# Editing a minibinder against a putative pterin-4-alpha-carbinolamine dehydratase

The binder covered a mostly helical surface on its target, a putative pterin-4-alpha-carbinolamine dehydratase from Alphaproteobacteria. Along this surface, two phenylalanines and an isoleucine formed a hydrophobic patch that gave way to several serines, with glutamates at both ends and a strand alongside. All structures and binding effects described here were predicted by computation, not measured.

Target sequence: MTNNNSVKLKNIEIKKLVSHLNGWTLDQEYKAIIKSFVFKDFEEAFSWMISISSIAEEMNHHPEWKNVYNKVDVLLSTHDVLGLTKKDFLLAKLMDKEFEK

Starting binder, 86 residues: SSEEAAEAAALAAVKSGGVVDMRNVYMPFGYLRAFFPSSESVKRMKKKTEELLKRPGLSESQKKFFEEFIKKQEEYIKELEKKEAQ

The predicted pose of the binder on its target:
Amino acid sequence: MTNNNSVKLKNIEIKKLVSHLNGWTLDQEYKAIIKSFVFKDFEEAFSWMISISSIAEEMNHHPEWKNVYNKVDVLLSTHDVLGLTKKDFLLAKLMDKEFEK
Amino acid sequence: SSEEAAEAAALAAVKSGGVVDMRNVYMPFGYLRAFFPSSESVKRMKKKTEELLKRPGLSESQKKFFEEFIKKQEEYIKELEKKEAQ
Repeated sequence: MTNNNSVKLKNIEIKKLVSHLNGWTLDQEYKAIIKSFVFKDFEEAFSWMISISSIAEEMNHHPEWKNVYNKVDVLLSTHDVLGLTKKDFLLAKLMDKEFEK
Repeated sequence: SSEEAAEAAALAAVKSGGVVDMRNVYMPFGYLRAFFPSSESVKRMKKKTEELLKRPGLSESQKKFFEEFIKKQEEYIKELEKKEAQ
């Protein structure tokens, strides 16, 4: 029950979940999804990262990300299962939602 | 700690032209010193963090996260103001 969001997803399920996201790229091995976010300036990028960090801490699920000034490159994956889980897609949706505010 | 490692990496990136690679690095309190060298800049980010804290629908965990971050921002502002007064 508590691990449903931490179960490795099958490729057909991954394809369906990615199709409902905007701007996320699935890697060839179905192990990660990737998106770049571009902000007005560094302070907006950092504010967004603070907001996302509060969510990631609550979920105990953190992105791999890289910040250069106003750009944040994000990679989501679940190392424990060598693939993607529902947590990756939930965090992707929350990142998009926060970005559109 | 992972926060100390993140701060060191961010400082090194600033010295090399401002590219920060935060892969596998949680971005909490240690990044303040690397990214915000003046009390004025930390104060601007504190106002933004306070706006996040005021949003409806936050969980108790999120509220605690923002409150802790604001506390660290306040501590760092005091450090910077003391340094800037010298």

The binder met this surface with its second, third and fourth helices and nearby loops. Each variant was made from the working design, meaning the best design up to that point, and was compared with it. Edits always refer to binder residues.

1. The first variant combined F35W in helix 2 with F65H in helix 4. F35 had rested against target F42 and F46, and F65 against target I50, S53 and S54. The pair came out behind in the prediction. The tryptophan kept only F42, while the histidine hydrogen-bonded to S53 but lost I50. Reduced hydrophobic contact may have been the cost, though neither edit could be singled out.

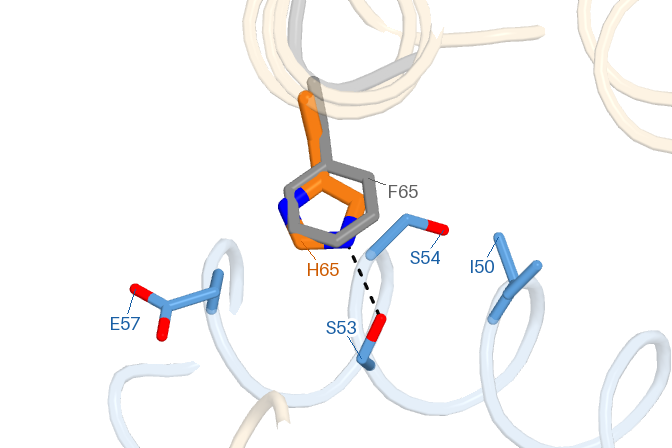
F65H is shown beside target I50, S53, S54 and E57, with the old side chain gray, the new one orange and target residues blue. The close-ups each come from a single predicted structure, whose polar contacts are dashed; some don't hold up in repeat predictions, and the text doesn't count them.

2. V19A and F36Y changed two loop residues, which had touched target V68 and target F42 and F46, respectively. The prediction put this variant behind the working design. Both positions kept their partners and the alanine added target K66, but binder F35 lost target F46. One possible cause was the tyrosine hydroxyl, a polar group brought close to two nonpolar rings.

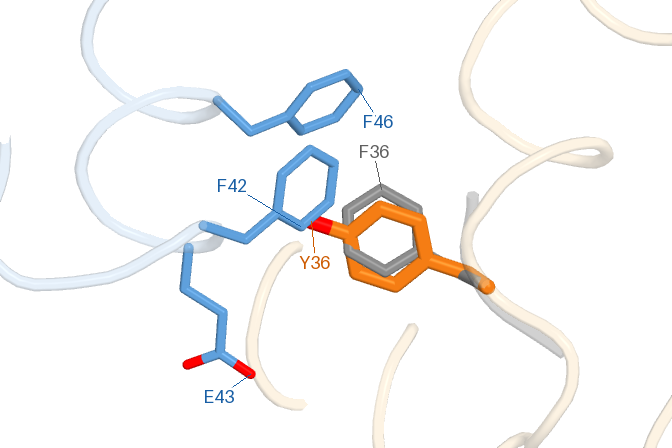
F36Y is shown with target F42, E43 and F46.

3. V19H alone replaced the loop valine that lay against target V68. The variant came out about level in the prediction and was not kept. The histidine only grazed target K66 and V68, and nearby contacts shifted, suggesting that the valine's contact was dispensable.

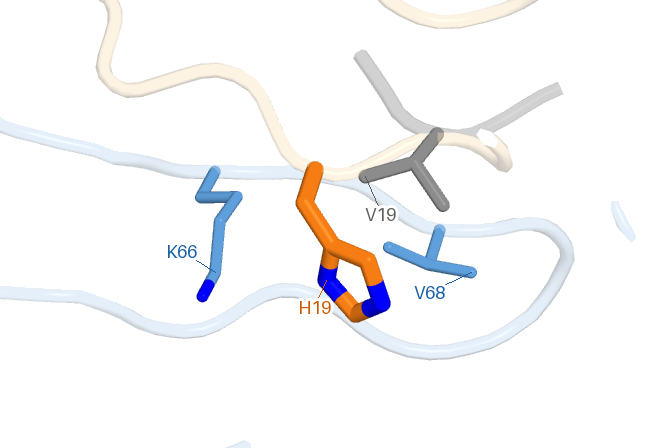
V19H appears beside target K66 and V68.

4. Y26Q was paired with R55E. In helix 2, Y26 had touched target S53, E57 and H62 and hydrogen-bonded to E57. Loop residue R55 had formed a salt bridge with target E98, close to the positive target K101. This variant fell behind in the prediction. The glutamine held no lasting contact, and the glutamate merely brushed K101. Any relief of charge repulsion was apparently outweighed by the interactions lost at the two sites.

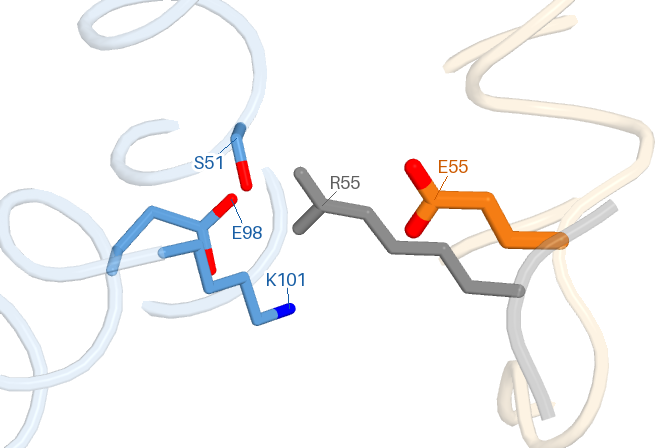
R55E is drawn with target S51, E98 and K101.

5. F35M exchanged the helix 2 ring that touched target F42 and F46 for a flexible, nonpolar chain. It came out ahead in the prediction and became the working design. The methionine retained F42, while binder Y31 gained contacts with target F42 and N67. The slimmer side chain may have let its neighbor settle against the target.

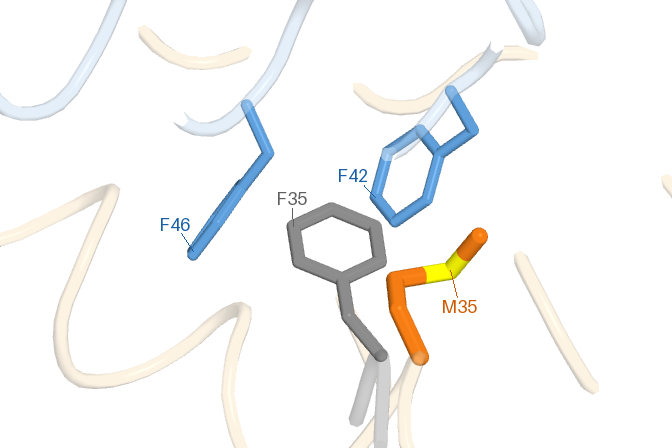
F35M is shown next to target F42 and F46.

6. F65V shortened a helix 4 residue that now lay over target S53 and S54. The prediction placed it behind. The valine touched target S54 and E57 but missed S53, and binder V25 and S61 lost contacts. A broad ring probably covered the serines better, and valine is also less suited to a helix.

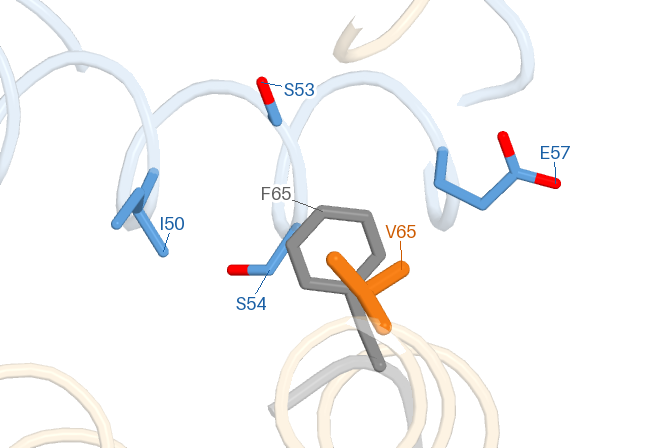
F65V appears with target I50, S53, S54 and E57.

7. D21I and Q62R came next. Loop residue D21 had scarcely reached target W65, while Q62 in helix 4 had hydrogen-bonded to target S54. The variant moved ahead in the prediction, and both edits were carried forward. The isoleucine lay against target E64 and K66. The arginine hydrogen-bonded to target S51 and S54 and extended to I55 and E58. A long, positive side chain plausibly suited that acidic end of the target helix, although removing an aspartate near E64 could also have helped.

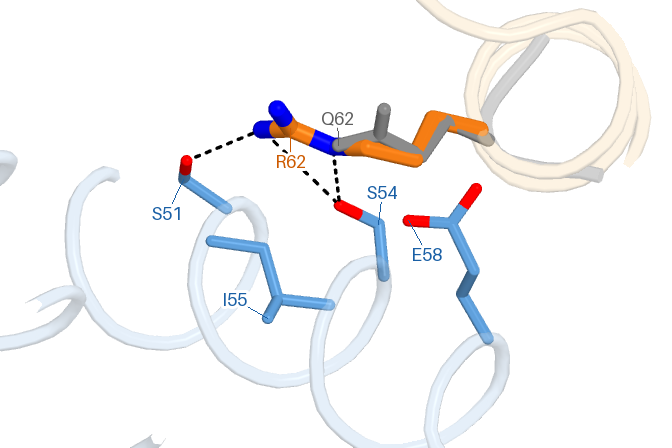
Q62R is shown among target S51, S54, I55 and E58.

8. L32Y in helix 2 accompanied F66L in helix 4. L32 had only skimmed target F46, whereas F66 had covered target I50, S51 and S54. With the prediction about even, the working design stayed. The tyrosine made fuller contact with F46, but the new leucine kept only S54. A gain at one site may have offset a loss at the other.

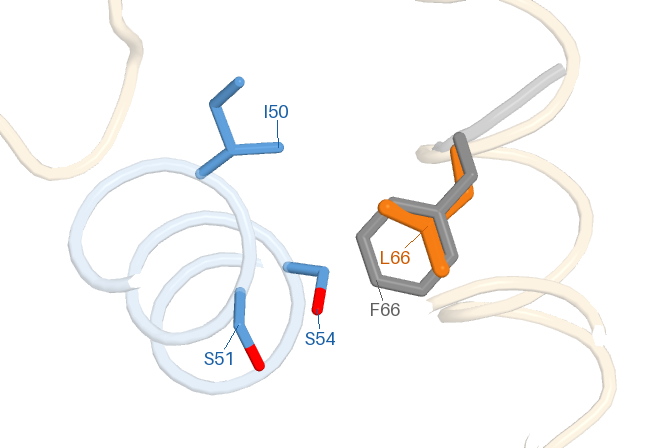
F66L is drawn beside target I50, S51 and S54.

9. L52F and F66Y enlarged residues in helices 3 and 4. Both originals had touched target I50 and S51, with F66 also reaching target S54. Together the edits came out behind in the prediction. The phenylalanine added target S47 and the tyrosine hydrogen-bonded to S54, while other binder contacts were gained and lost. These changes did not clearly explain the result.

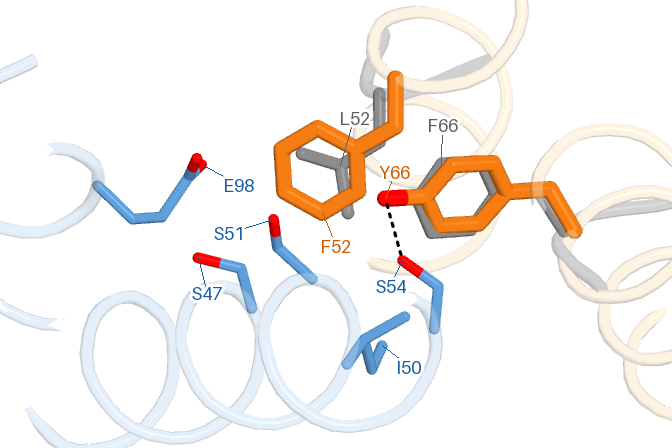
L52F and F66Y appear with target S47, I50, S51, S54 and E98.

10. L32F placed a ring in helix 2 where leucine had made only glancing contact with target F46. This single edit finished ahead in the prediction and was kept. The phenylalanine settled against F46, as did binder M27 and M35, and binder N24 gained a backbone hydrogen bond to target P63. Fuller burial of F46 probably outweighed the contacts that binder M27 and P28 gave up elsewhere.

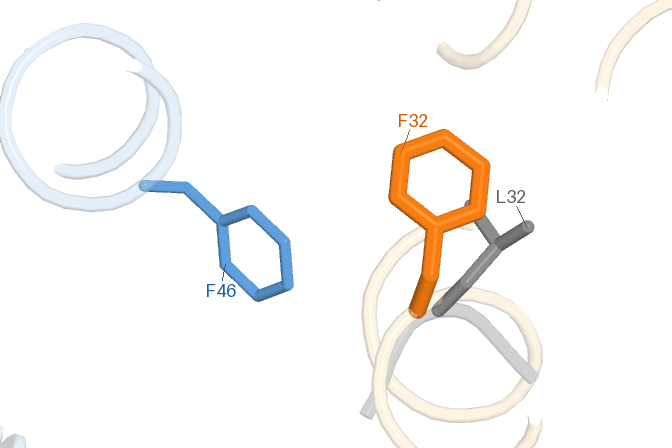
L32F is shown beside target F46.

11. V25A was combined with R62E. In helix 2, V25 had lightly touched target H62, P63 and W65, while binder R62 had hydrogen-bonded to target S51 and S54 and reached I55 and E58. The variant came out far behind in the prediction. The alanine gained a backbone hydrogen bond to target P63, but the glutamate lost the serine hydrogen bonds and sat near target E58. That loss and the repulsion between acids were the likelier causes, though the edits were not separated.

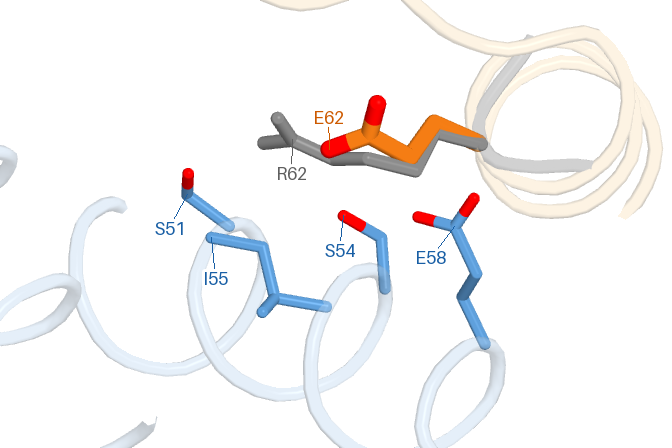
R62E is drawn with target S51, S54, I55 and E58.

12. I21M and L52F altered the loop residue touching target K66 and the helix 3 residue touching target I50 and S51. The prediction showed little change, and neither edit was kept. The methionine preserved the K66 contact, and the phenylalanine again added target S47. Both sites seemed to tolerate another hydrophobic residue, which cast tentative suspicion on F66Y in variant 9.

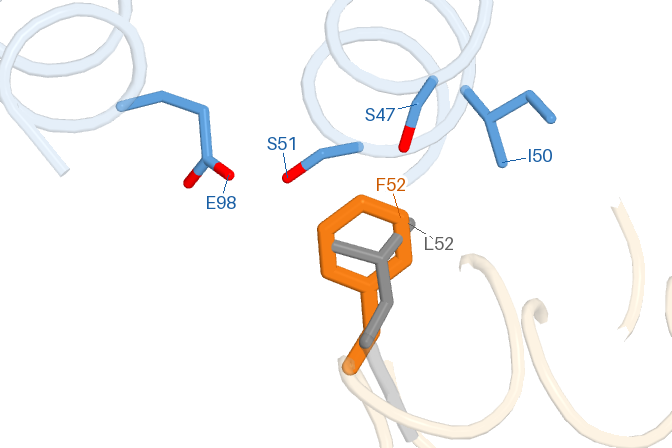
L52F appears beside target S47, I50, S51 and E98.

13. R23S was made together with P28L. Loop residue R23 by now only brushed target P63 and E64, and P28 in helix 2 had no consistent partner. The pair came out ahead in the prediction and entered the working design. The leucine lay against target F46 and I50, whereas the serine made only faint contacts, and binder M22 and N24 lost backbone hydrogen bonds to the target. Better coverage of the hydrophobic patch was a plausible reason, but either edit could have contributed.

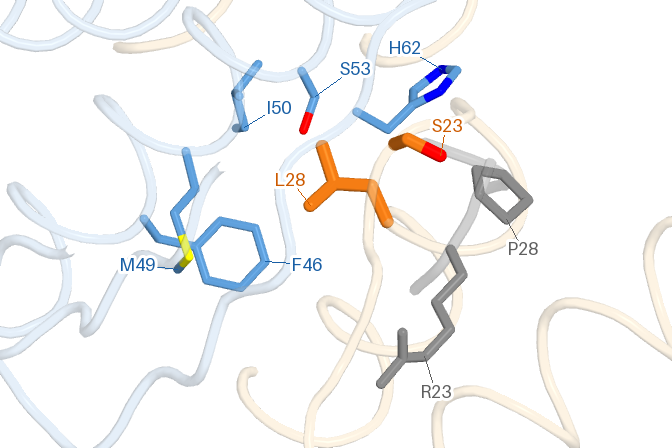
R23S and P28L are shown with target F46, M49, I50, S53 and H62, the old binder overlaid on the new pose.

14. F36Y was joined by R62D. Loop residue F36 had contacted target F42, E43 and F46, and R62 had spanned target S51, S54, I55 and E58. The prediction left this variant far behind. The tyrosine lost E43. The aspartate kept a hydrogen bond to S54 but put negative charge near E58, which also lost its hydrogen bond from binder S59. As with R62E, charge repulsion probably contributed.

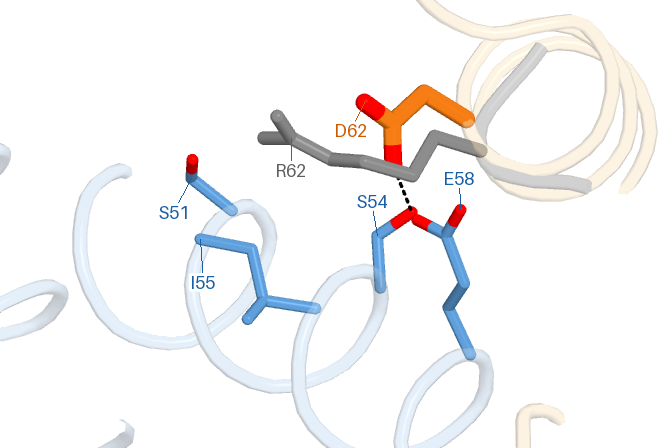
R62D is drawn among target S51, S54, I55 and E58.

15. M45R introduced a charge into helix 3, where methionine had lain against target E43, F46 and S47. It dropped far behind in the prediction. The arginine formed a salt bridge with E43 and hydrogen bonds to S47 and the E43 backbone, but binder R44 and K48 lost their salt bridges to target E43 and E44. The new charge seemingly competed with its positive neighbors and may have been costly to bury beside F46.

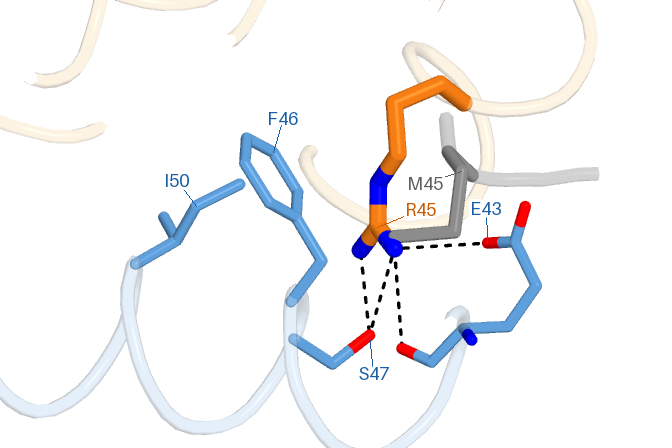
M45R appears with target E43, F46, S47 and I50.

16. V19H was tried on the current working design, in which the valine only grazed target W65. The two designs came out roughly level in the prediction, so valine stayed. The histidine made marginal contact with target E64, W65 and K66, consistent with a position at the fringe of the interface.

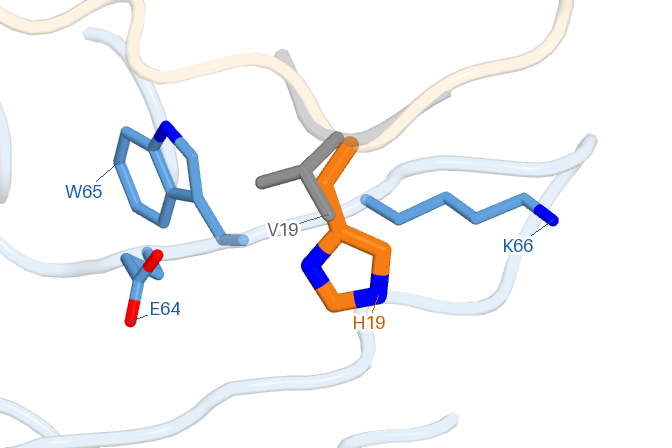
V19H is shown near target E64, W65 and K66.

17. F36Y on its own added a hydroxyl to the loop ring that touched target F42, E43 and F46. The variant ended up behind in the prediction. The tyrosine kept the same partners, although binder R62 lost contact with target E58. The hydroxyl may have shed water without finding a compensating hydrogen bond. This edit could thus account for variant 2, while the larger setback in variant 14 suggested an added cost from R62D.

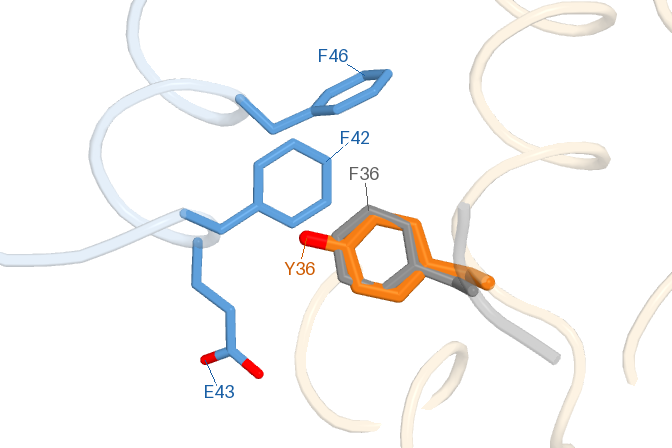
F36Y is drawn next to target F42, E43 and F46.

18. S16G and V19H changed a helix 1 serine with no persistent target contact and the loop valine that skimmed target W65. Neither clearly ahead nor behind in the prediction, the variant was set aside. The glycine found no partner, and the histidine leaned against target K66, a contact that apparently added little.

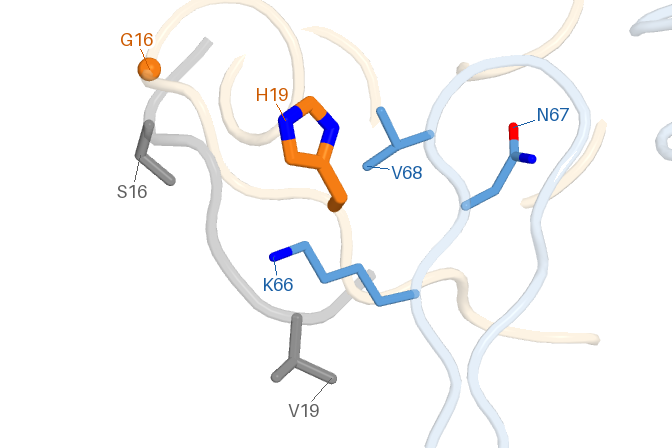
V19H and S16G appear with target K66, N67 and V68, the old binder overlaid on the new pose.

19. V19N and M45N placed asparagines where valine had brushed target W65 and methionine had covered target E43, F46 and S47. The variant came out behind in the prediction. Binder N19 touched target K66, but binder N45 hardly reached target F46 and I50. Since position 19 had tolerated histidine, the loss of methionine's long, nonpolar chain was the more probable cause.

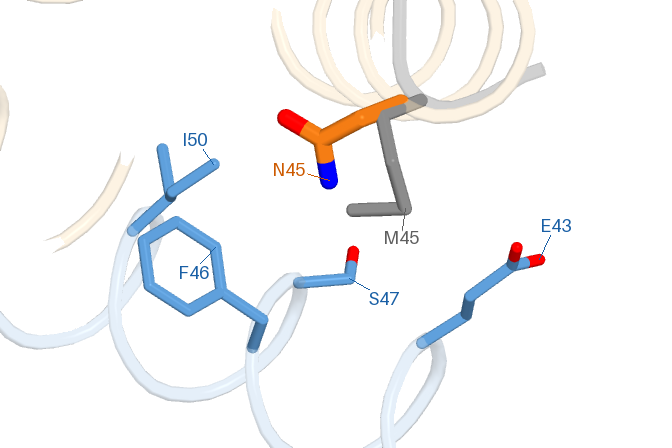
M45N is shown with target E43, F46, S47 and I50.

The best design overall was variant 13, which carried D21I, R23S, P28L, L32F, F35M and Q62R. It came out far ahead of the starting binder in the prediction, and its interface was modelled with confidence.

Final binder: SSEEAAEAAALAAVKSGGVVIMSNVYMLFGYFRAMFPSSESVKRMKKKTEELLKRPGLSESRKKFFEEFIKKQEEYIKELEKKEAQ

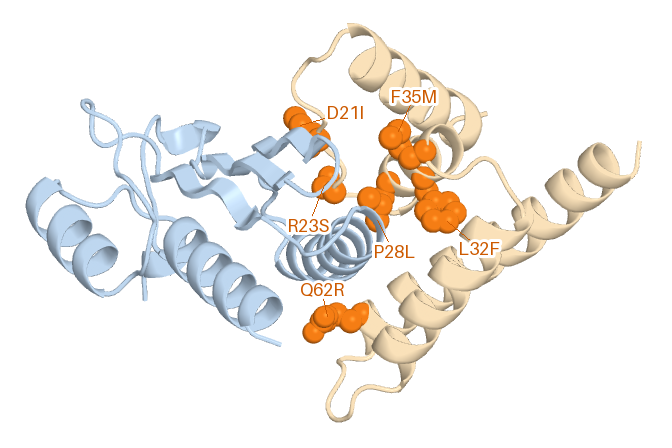
The final complex is shown with the target pale blue, the binder pale orange and the side chains that differ from the start as orange spheres.

Against this target, the predictions favored close nonpolar coverage of the patch formed by F42, F46 and I50. Binder L28, F32, M35, F36 and M45 supplied much of it, with L52, F66 and F69 also surrounding target I50. Fit appeared to matter more than size, since phenylalanine was preferred over leucine at position 32 but methionine over phenylalanine at 35. Over the target's serines, the predictions favored phenylalanine at binder position 65 and a long, positive hydrogen-bond donor at 62, within reach of target S51, S54 and E58. Binder R44, K48 and R55 completed the modelled interface with salt bridges to target E43, E44 and E98, while position 19 offered little to gain.

The predictions argued most strongly against an acid at binder position 62 and arginine at 45. They also disfavored tyrosine at 36 and valine at 65 and, on the weaker evidence of paired edits, a short polar residue at 45 or the joint loss of Y26 and R55.